# Fitting a helical minibinder to an archaeal DUF4365 protein

A surface that mixes hydrocarbon side chains with charges and exposed backbone poses a chemical problem: a binder must cover the oily parts without leaving polar groups buried and unpaired. This site, on a DUF4365 domain-containing protein from Archaea, is such a surface.

Target sequence: MKLLDLIHVNANDVKDLNEYESARLLDKLFRYEFENNSLEVSCLTFSSDPKIKDQGIDAVITKALPTGLNILPAGISIFQFKASKQVFNVKKEFCKKSLANNEWYLKPLLKEFLEKGATYVLINTREVWNYAQKEDRKKKIKNELNKIDNELEFPIEIYTAEKFRRNILK

Starting minibinder, 75 residues: SSKDERAAALLVILILFLLNAFPDEDLSSLISILESSNKDNSKKASLIIERIKKFKSTKEAKKYATRLARAFINS

Here is the predicted structure of the unmutated complex.
């Protein structure tokens, strides 16, 4: 962004970012983090890619990061972006229902990444949750998924609006 | 520089996410948060903060940050 844009842009009435635009802004942030740390941006895939579309994945880091970076965990990661205060539906986000037997099963690509040791990162841009609220949400996700696949274990991180404050401070 | 551009993008994200979560945040509180977040005195982040200081409300700050976000998306 040019310096003149920072000065010239005014506060004219505009519509808020929709969920797609919020995800694209996060894409720009992730790309800046990669460039600042000399990481290959080719290992970063966003939801416009048909391979991850409809798999409960808004972004994926397919190659293990050597260390954690601000909003990016170490290792491989999968991301889900939420821009609403609506109740998070675990089955809807993680599972499909079989047409053959009406049973719930994990979305195949999501399961593949979680079995590879990916961290599941939930980013909610409309919430501010404290530690206890985040831990309760993680527990609910794990308990619901354990009913479907009792051997699946994976790390969960939940980022809400306050997380981005720390990135600027560094 | 890439570091300066990152700082500006992070500040824009902070404004939007904070005001989405806390729509009643007053302007002086917002400015204080943004200044404490710009510890490295990034040139672009500082220009954004100085522009926001001239607004009358956080509503204007949100509109400005929304337009900057769209500029980042399209760059």
């Amino acid at each position: 962004m040019k310096l003149l844009d920072l000065i010239h842009v005014n506060a004219n009435d505009v519509k808020d970012l929709n969920e797609y635009e919020s995800a694209r802004l996060l894409d720009k942030l992730f790309r800046y983090e990669f460039e600042n740390n000399s990481l290959e941006v080719s290992c970063l895939t966003f939801s416009s890619d048909p391979k991850i579309k409809d798999q409960g994945i808004d972004a994926v880091i397919t190659k293990a990061l050597p260390t954690g970076l601000n909003i990016l965990p170490a290792g491989i990661s999968i991301f889900q972006f939420k821009a609403s205060k609506q109740v998070f539906n675990v089955k809807k986000e993680f599972c499909k229902k079989s047409l053959a037997n009406n049973e719930w099963y994990l979305k195949p690509l999501l399961k593949e990444f979680l079995e590879k040791g990916a961290t599941y990162v939930l980013i909610n841009t409309r919430e501010v949750w404290n530690y206890a609220q985040k831990e309760d949400r993680k527990k609910k996700i794990k308990n619901e998924l354990n009913k479907i696949d009792n051997e699946l274990e994976f790390p969960i991180e939940i980022y809400t609006a306050e997380k981005f404050r720390r990135n600027i401070l560094k | 520089s890439s570091k300066d551009e990152r700082a500006a993008a992070l500040l824009v994200i902070l404004i939007l996410f904070l005001l989405n979560a806390f729509p009643d945040e007053d302007l002086s509180s917002l400015i204080s948060i943004l200044e404490s977040s710009n510890k490295d005195n990034s040139k672009k982040a500082s220009l954004i903060i100085e522009r926001i200081k001239k607004f009358k409300s956080t509503k204007e700050a949100k509109k400005y940050a929304t337009r900057l976000a769209r500029a980042f998306i399209n760059s």

Every structure and every effect on binding described here comes from computation rather than measurement.

The binder's helix 1 lies against target Leu25, Leu29, Tyr32 and Phe164. Helix 4 follows the target loop from Val9 to Leu17 and continues onto the next helix, while helix 3 sits near the target's amino terminus. Each trial alters the best design so far, initially the starting sequence, and only changes that improve the prediction are carried forward.

## Helices 3 and 4 along the target loop

Trial 1 makes the changes Arg51→Gln + Arg70→Ala. In helix 3, Arg51 hydrogen-bonds to the backbone of target Ile7. In helix 4, Arg70 bonds to the backbone of target Lys15 and Asp16, rests on Leu17 and forms a salt bridge with Glu21. The predicted outcome is a large loss of affinity. No reliable complex emerges. Alanine cannot replace arginine's polar network, a plausible cause, although neither change is tested alone.

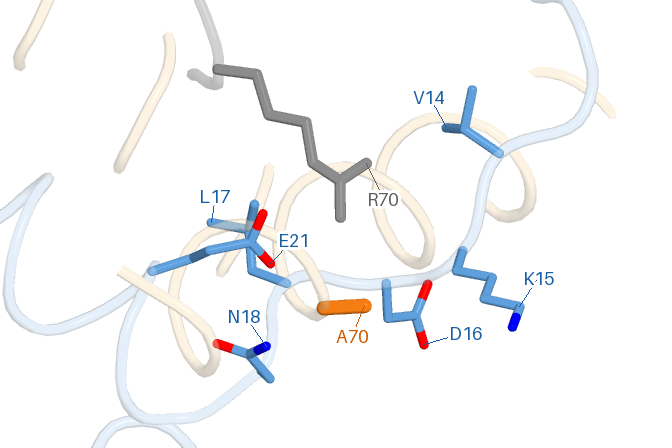
Arg70→Ala overlaid on the earlier pose near target Lys15, Asp16, Leu17 and Glu21, with the old side chain gray, the new one orange and target residues blue. Here and below, any dashes link polar atoms that lie close in one sampled model; the text goes by what most predictions agree on, which may be fewer bonds.

Trial 2, Phe55→His + Arg70→Asp, replaces the same arginine and a loop phenylalanine that touches target Ala11. The variant's modelled binding falls far below that of the best design so far. Its placement is uncertain, but aspartate would plausibly be repelled by target Asp16 and Glu21. The histidine may also contribute.

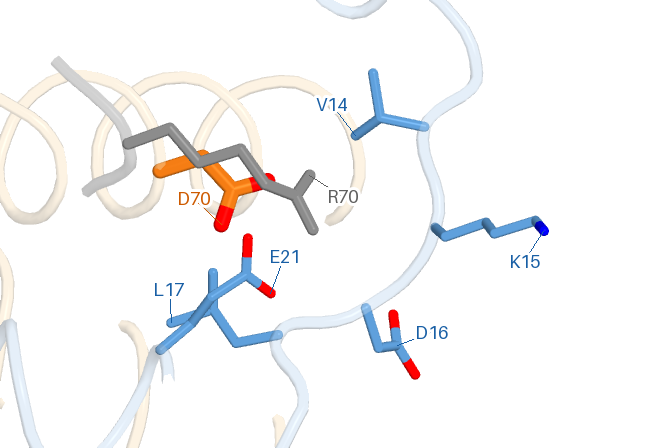
Arg70→Asp overlaid on the earlier pose near target Lys15, Asp16 and Glu21.

Trial 3 tests Tyr64→Lys in helix 4, where the tyrosine lies against target Val9 and hydrogen-bonds to the backbone of Leu6. From what the model says, the change likely diminishes binding greatly. The binder has no convincing position, perhaps because flexible lysine cannot supply both a flat packing surface and a firmly placed hydroxyl.

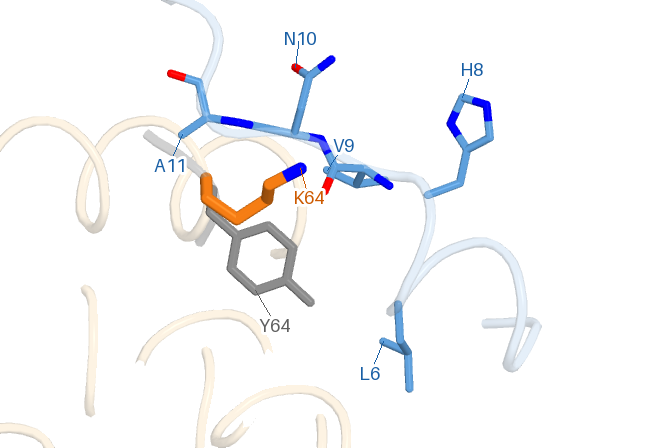
Tyr64→Lys overlaid on the earlier pose near target Leu6 and Val9.

Trial 4 combines Lys62→Arg + Ala69→Glu in helix 4. Lys62 pairs with target Asp16, and Ala69 nestles against target Leu17 and Leu25. The prediction is a large loss of affinity, with no dependable pose. Since arginine preserves the charge at 62, pressing a carboxylate against leucines is the likelier problem.

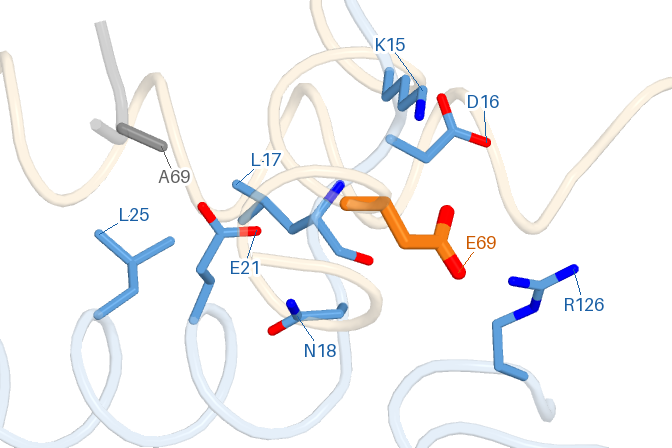
Ala69→Glu overlaid on the earlier pose near target Leu17, Glu21 and Leu25.

Trial 5, Ala69→Phe, offers those same target leucines an aromatic ring. The variant underperforms the best design so far in predicted binding. The ring keeps both contacts and reaches target Arg24, but binder Ile73 loses its backbone hydrogen bond to Arg24 and its contact with Leu25. Binder Arg6 also loses its salt bridge to target Glu33. The added bulk appears to displace neighbouring contacts.

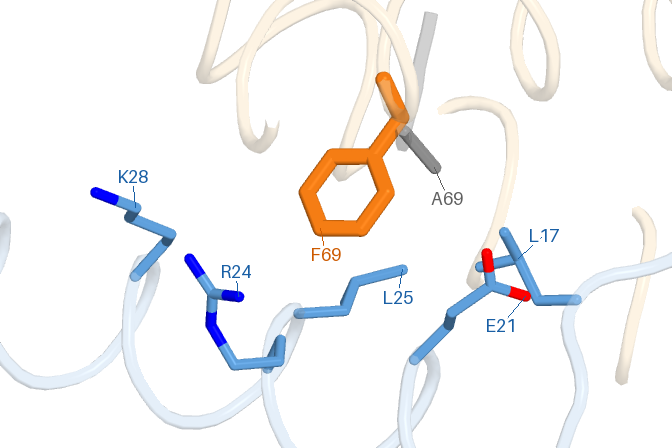
Ala69→Phe beside target Leu17, Arg24 and Leu25.

Trial 6 makes Arg51→Tyr + Arg67→Lys. Arg51 bonds to the backbone of target Ile7, while Arg67, in helix 4, lies across target Val9 and Val14. According to the model, the pair likely weakens binding severely. No trustworthy structure is available to explain this, though a rigid tyrosine may be unable to reproduce the backbone bond.

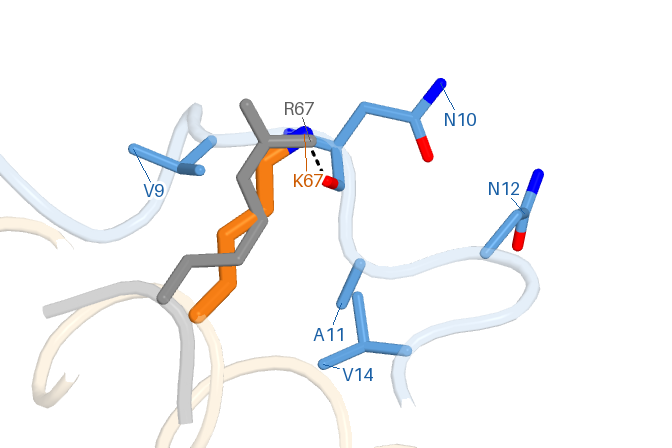
Arg67→Lys beside target Val9, Asn10 and Val14.

Trial 7, Arg51→Tyr + Ile73→Lys, repeats that tyrosine and replaces a helix 4 isoleucine that contacts target Glu21, Arg24 and Leu25. The computed outcome is a large loss of affinity, and the docking is unresolved. Lysine could trade hydrophobic packing for repulsion from target Arg24, but its effect cannot be separated from the tyrosine's.

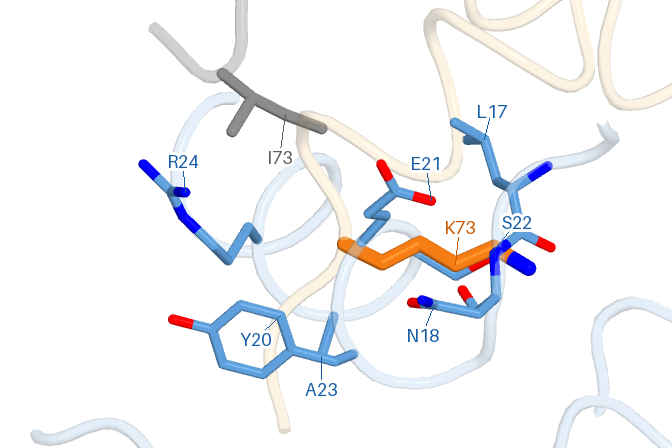
Ile73→Lys overlaid on the earlier pose near target Glu21 and Arg24.

Trial 8, Ala69→Val, modestly enlarges the side chain facing target Leu17 and Leu25. Predicted binding falls far short of the best design so far. Valine still touches both leucines, and binder Phe72 gains contacts with target Leu25 and Lys28, while binder Arg6 loses its salt bridge. These shifts hardly explain so large a drop. Valine's branching close to the backbone may suit a crowded helical position poorly.

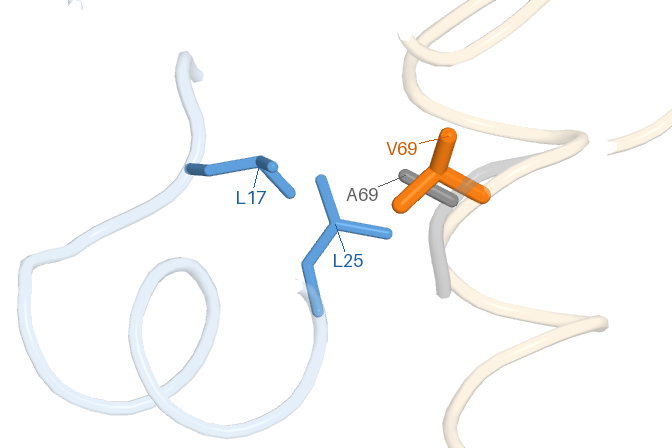
Ala69→Val beside target Leu17 and Leu25.

## Around target Tyr32 and Asn10

Trial 9 combines Arg6→Val + Arg67→Lys. Arg6, in helix 1, touches target Tyr32 and pairs with Glu33; Arg67 covers target Val9 and Val14. From what the model says, the pair likely enhances binding, and both changes are kept. Val6 retains the tyrosine contact without the salt bridge. Lys67 preserves its packing and adds hydrogen bonds to the side chain and backbone of target Asn10. Either change could supply the gain, but lysine's acceptance here casts suspicion on Tyr51 in trial 6.

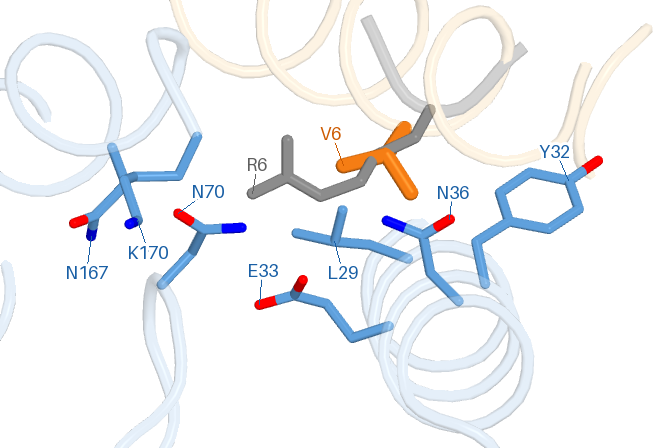
Arg6→Val beside target Tyr32, Glu33 and Asn36.

Trial 10, Glu5→Lys, reverses the charge of a helix 1 residue resting on target Tyr32. The predicted outcome is a gain of affinity, so Lys5 is carried forward. It keeps that contact, while binder Ser2, Ala9 and Phe17 pick up contacts with target Glu35, Leu29 and Leu26, respectively. A positive charge may better complement the target helix bearing Glu33 and Glu35, although no new salt bridge appears.

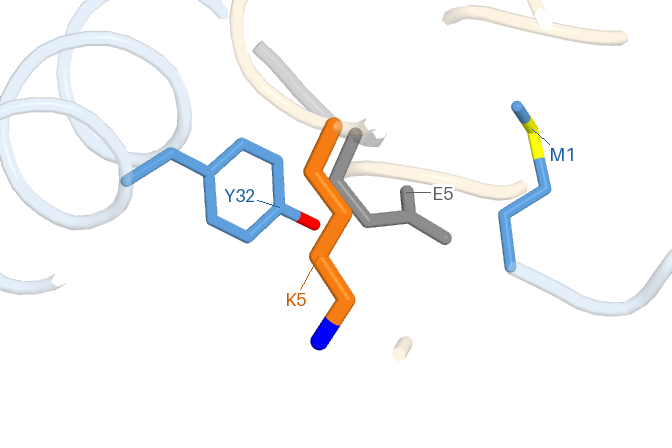
Glu5→Lys beside target Met1 and Tyr32.

## The hydrophobic centre and its flanks

Trial 11 makes Phe17→Tyr + Arg70→Asn. Phe17, in helix 1, sits among target Leu26, Thr125, Ala161 and Phe164, and Arg70 engages the target loop and Glu21. The variant's modelled binding greatly underperforms the best design so far, with no credible arrangement of the complex. Burying a hydroxyl may be costly, and asparagine lacks arginine's reach and charge. Either could account for the result.

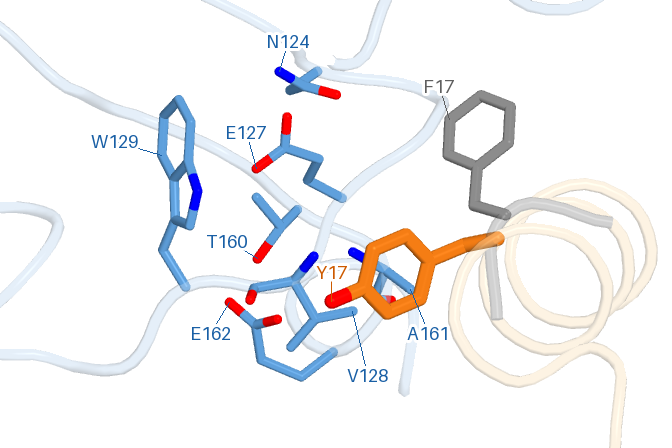
Phe17→Tyr overlaid on the earlier pose near target Val128, Trp129 and Ala161.

Trial 12 tests Leu47→Lys + Lys62→Ile. Leu47, in helix 3, contacts target Leu3 and Ile7. Lys62 pairs with target Asp16 but also lies near the positive charge of target Arg126. The model indicates that binding likely drops sharply. Lys47 finds no lasting partner, Ile62 only grazes target Val14, and binder Asn20 loses its bond to the backbone of target Thr125. Any relief from repulsion seems outweighed by the lost packing and salt bridge.

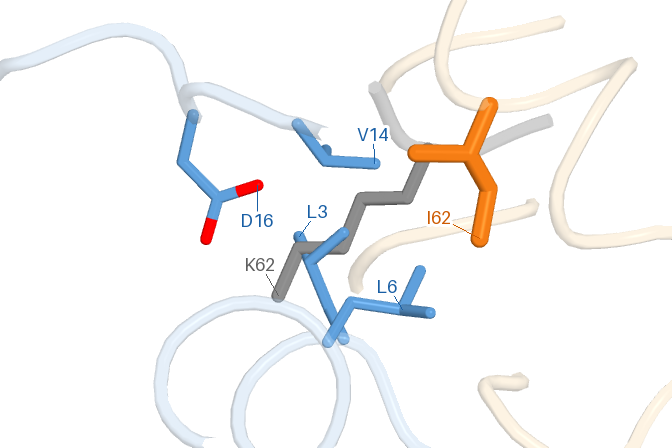
Lys62→Ile with target Val14 and Asp16.

Trial 13, Phe55→Met + Ala69→Val, alters the loop contact with target Ala11 and the methyl group facing target Leu17 and Leu25. A large loss of affinity is predicted, and the binder cannot be placed with confidence. Valine was damaging alone in trial 8, so this says little about methionine.

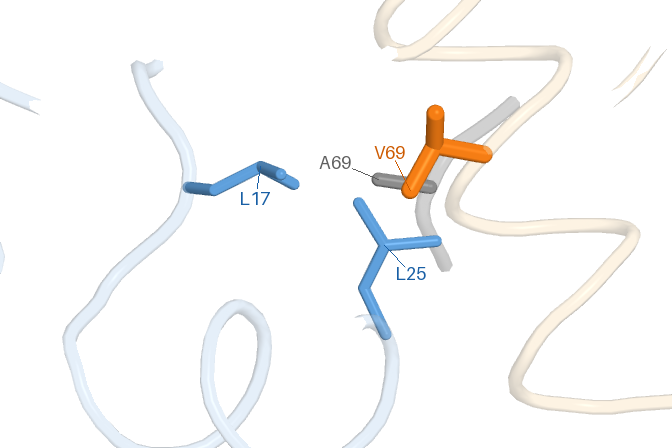
Ala69→Val next to target Leu17 and Leu25.

Trial 14 combines Leu10→Gln + Arg51→Lys. Leu10, in helix 1, touches target Leu29, Asn70, Phe164 and Arg166, while Arg51 now bonds to the backbone of target Ile7 and Val9. The variant outperforms the best design so far in predicted binding, and both changes are retained. Gln10 keeps most of the packing and hydrogen-bonds to target Asn70 and the backbone of Phe164. Lys51 holds only the Ile7 bond, and binder Ser37 gains a backbone hydrogen bond to target Arg166. Glutamine plausibly satisfies polar groups that leucine merely covers, though its contribution is not isolated.

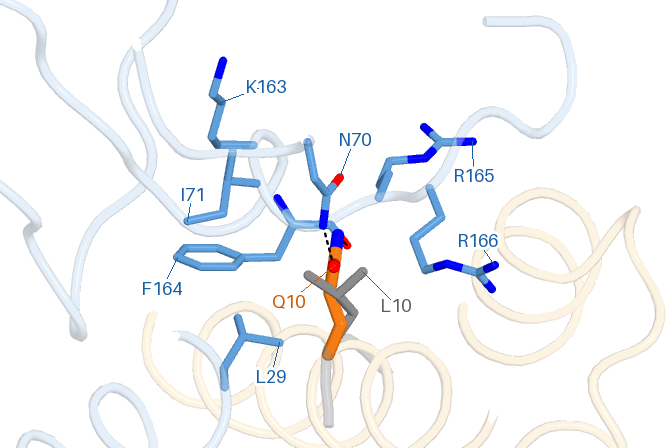
Leu10→Gln among target Leu29, Asn70, Phe164 and Arg166.

Trial 15, Ala21→Val, enlarges a residue at the end of helix 1 that meets target Glu127 and Val128. From what the model says, this likely diminishes binding. Valine adds a contact with target Arg126, but binder Ser37 loses its backbone bond to target Arg166, and binder Asp40 leaves target Ile168. Local bulk may shift the binder enough to loosen distant contacts.

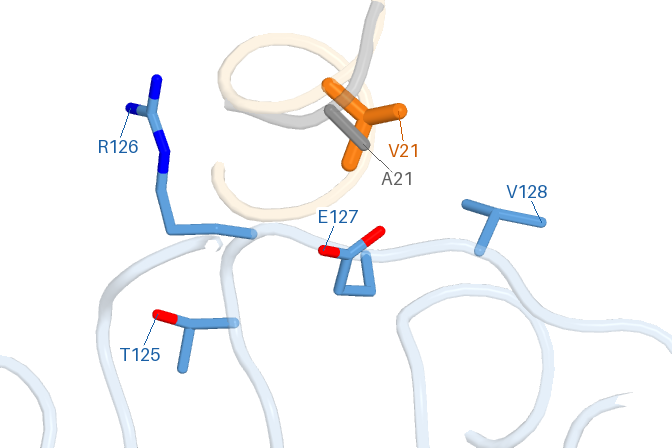
Ala21→Val beside target Arg126, Glu127 and Val128.

## The margins of the interface and the target loop

Trial 16, Ile48→Met, changes a helix 3 residue that by now has no consistent contact with the target. The predicted outcome is a large loss of affinity. Methionine has none either, yet binder Gln10 switches its hydrogen bond from target Asn70 to Glu33, and binder Ser2 and Lys3 lose contacts with target Asn36. The effect seems indirect, perhaps transmitted through the binder's own packing.

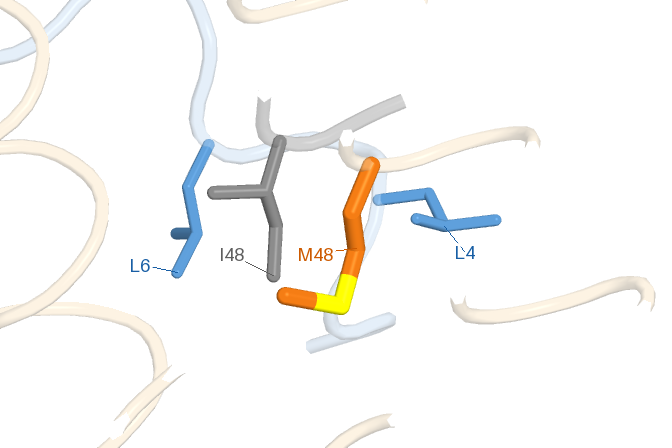
Ile48→Met with target Leu4 and Leu6.

Trial 17, Val12→Ala, trims a helix 1 residue that only brushes target Leu25. Computed binding is far poorer than for the best design so far, and no well-defined complex results. So slight a contact does not explain this; valine may help hold the binder's helices together.

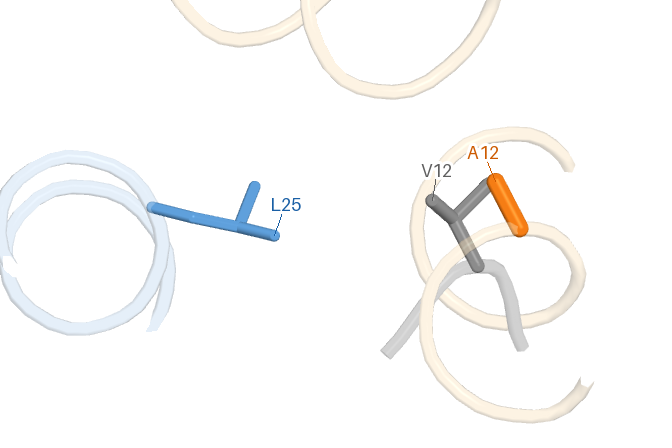
Val12→Ala near target Leu25.

Trial 18 makes Lys63→Met + Lys67→Gln in helix 4. Lys63 lies on target Ala11 and Val14, while Lys67 contacts target Val9 and Val14 and bonds to Asn10. The model suggests that the pair likely weakens binding. Met63 preserves its packing, but Gln67 loses the Asn10 bonds and only skims target Leu6 and Val14. Binder Lys51 also loses its bond to the target backbone. The contacts point toward position 67, without excluding 63.

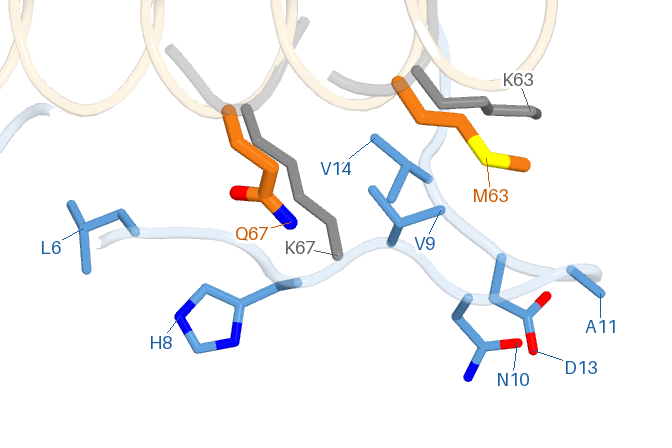
Lys63→Met + Lys67→Gln beside target Val9, Asn10, Ala11 and Val14.

## The whole interface

The best design overall carries Glu5→Lys + Arg6→Val + Leu10→Gln + Arg51→Lys + Arg67→Lys, and its predicted binding is far better than the starting design's.

Final sequence: SSKDKVAAAQLVILILFLLNAFPDEDLSSLISILESSNKDNSKKASLIIEKIKKFKSTKEAKKYATKLARAFINS

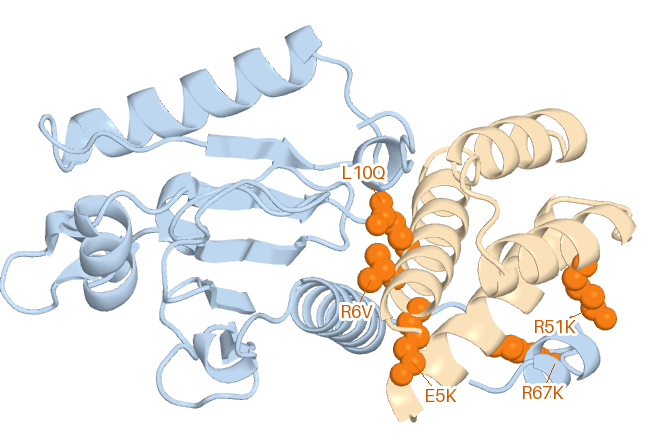
The final complex, with the target pale blue, the binder pale orange and side chains that differ from the start shown as orange spheres.

The predictions favor a hydrophobic centre bordered by well-placed hydrogen bonds. On helix 1, binder Ile13, Leu14 and Phe17 cover the patch around target Leu26, Leu29 and Phe164, with glutamine at 10 serving its polar edge. Lysine at 5 and valine at 6 lie against target Tyr32.

Along the target loop, the favored designs use long, positive side chains: Lys51 for the backbone of target Ile7, Lys62 for Asp16, Lys67 for Asn10, and Arg70 for the loop backbone and Glu21. Every variant lacking Arg70 fares far worse in the model, though each also carries another change.

The predictions favor keeping alanine at binder positions 21 and 69, and hydrophobic residues at 47 and 73, the latter two on evidence from paired changes. They argue against adding bulk where the fit is already close, and against treating binder Val12, Ile48 or Tyr64 as free to vary merely because they make little contact in the final complex.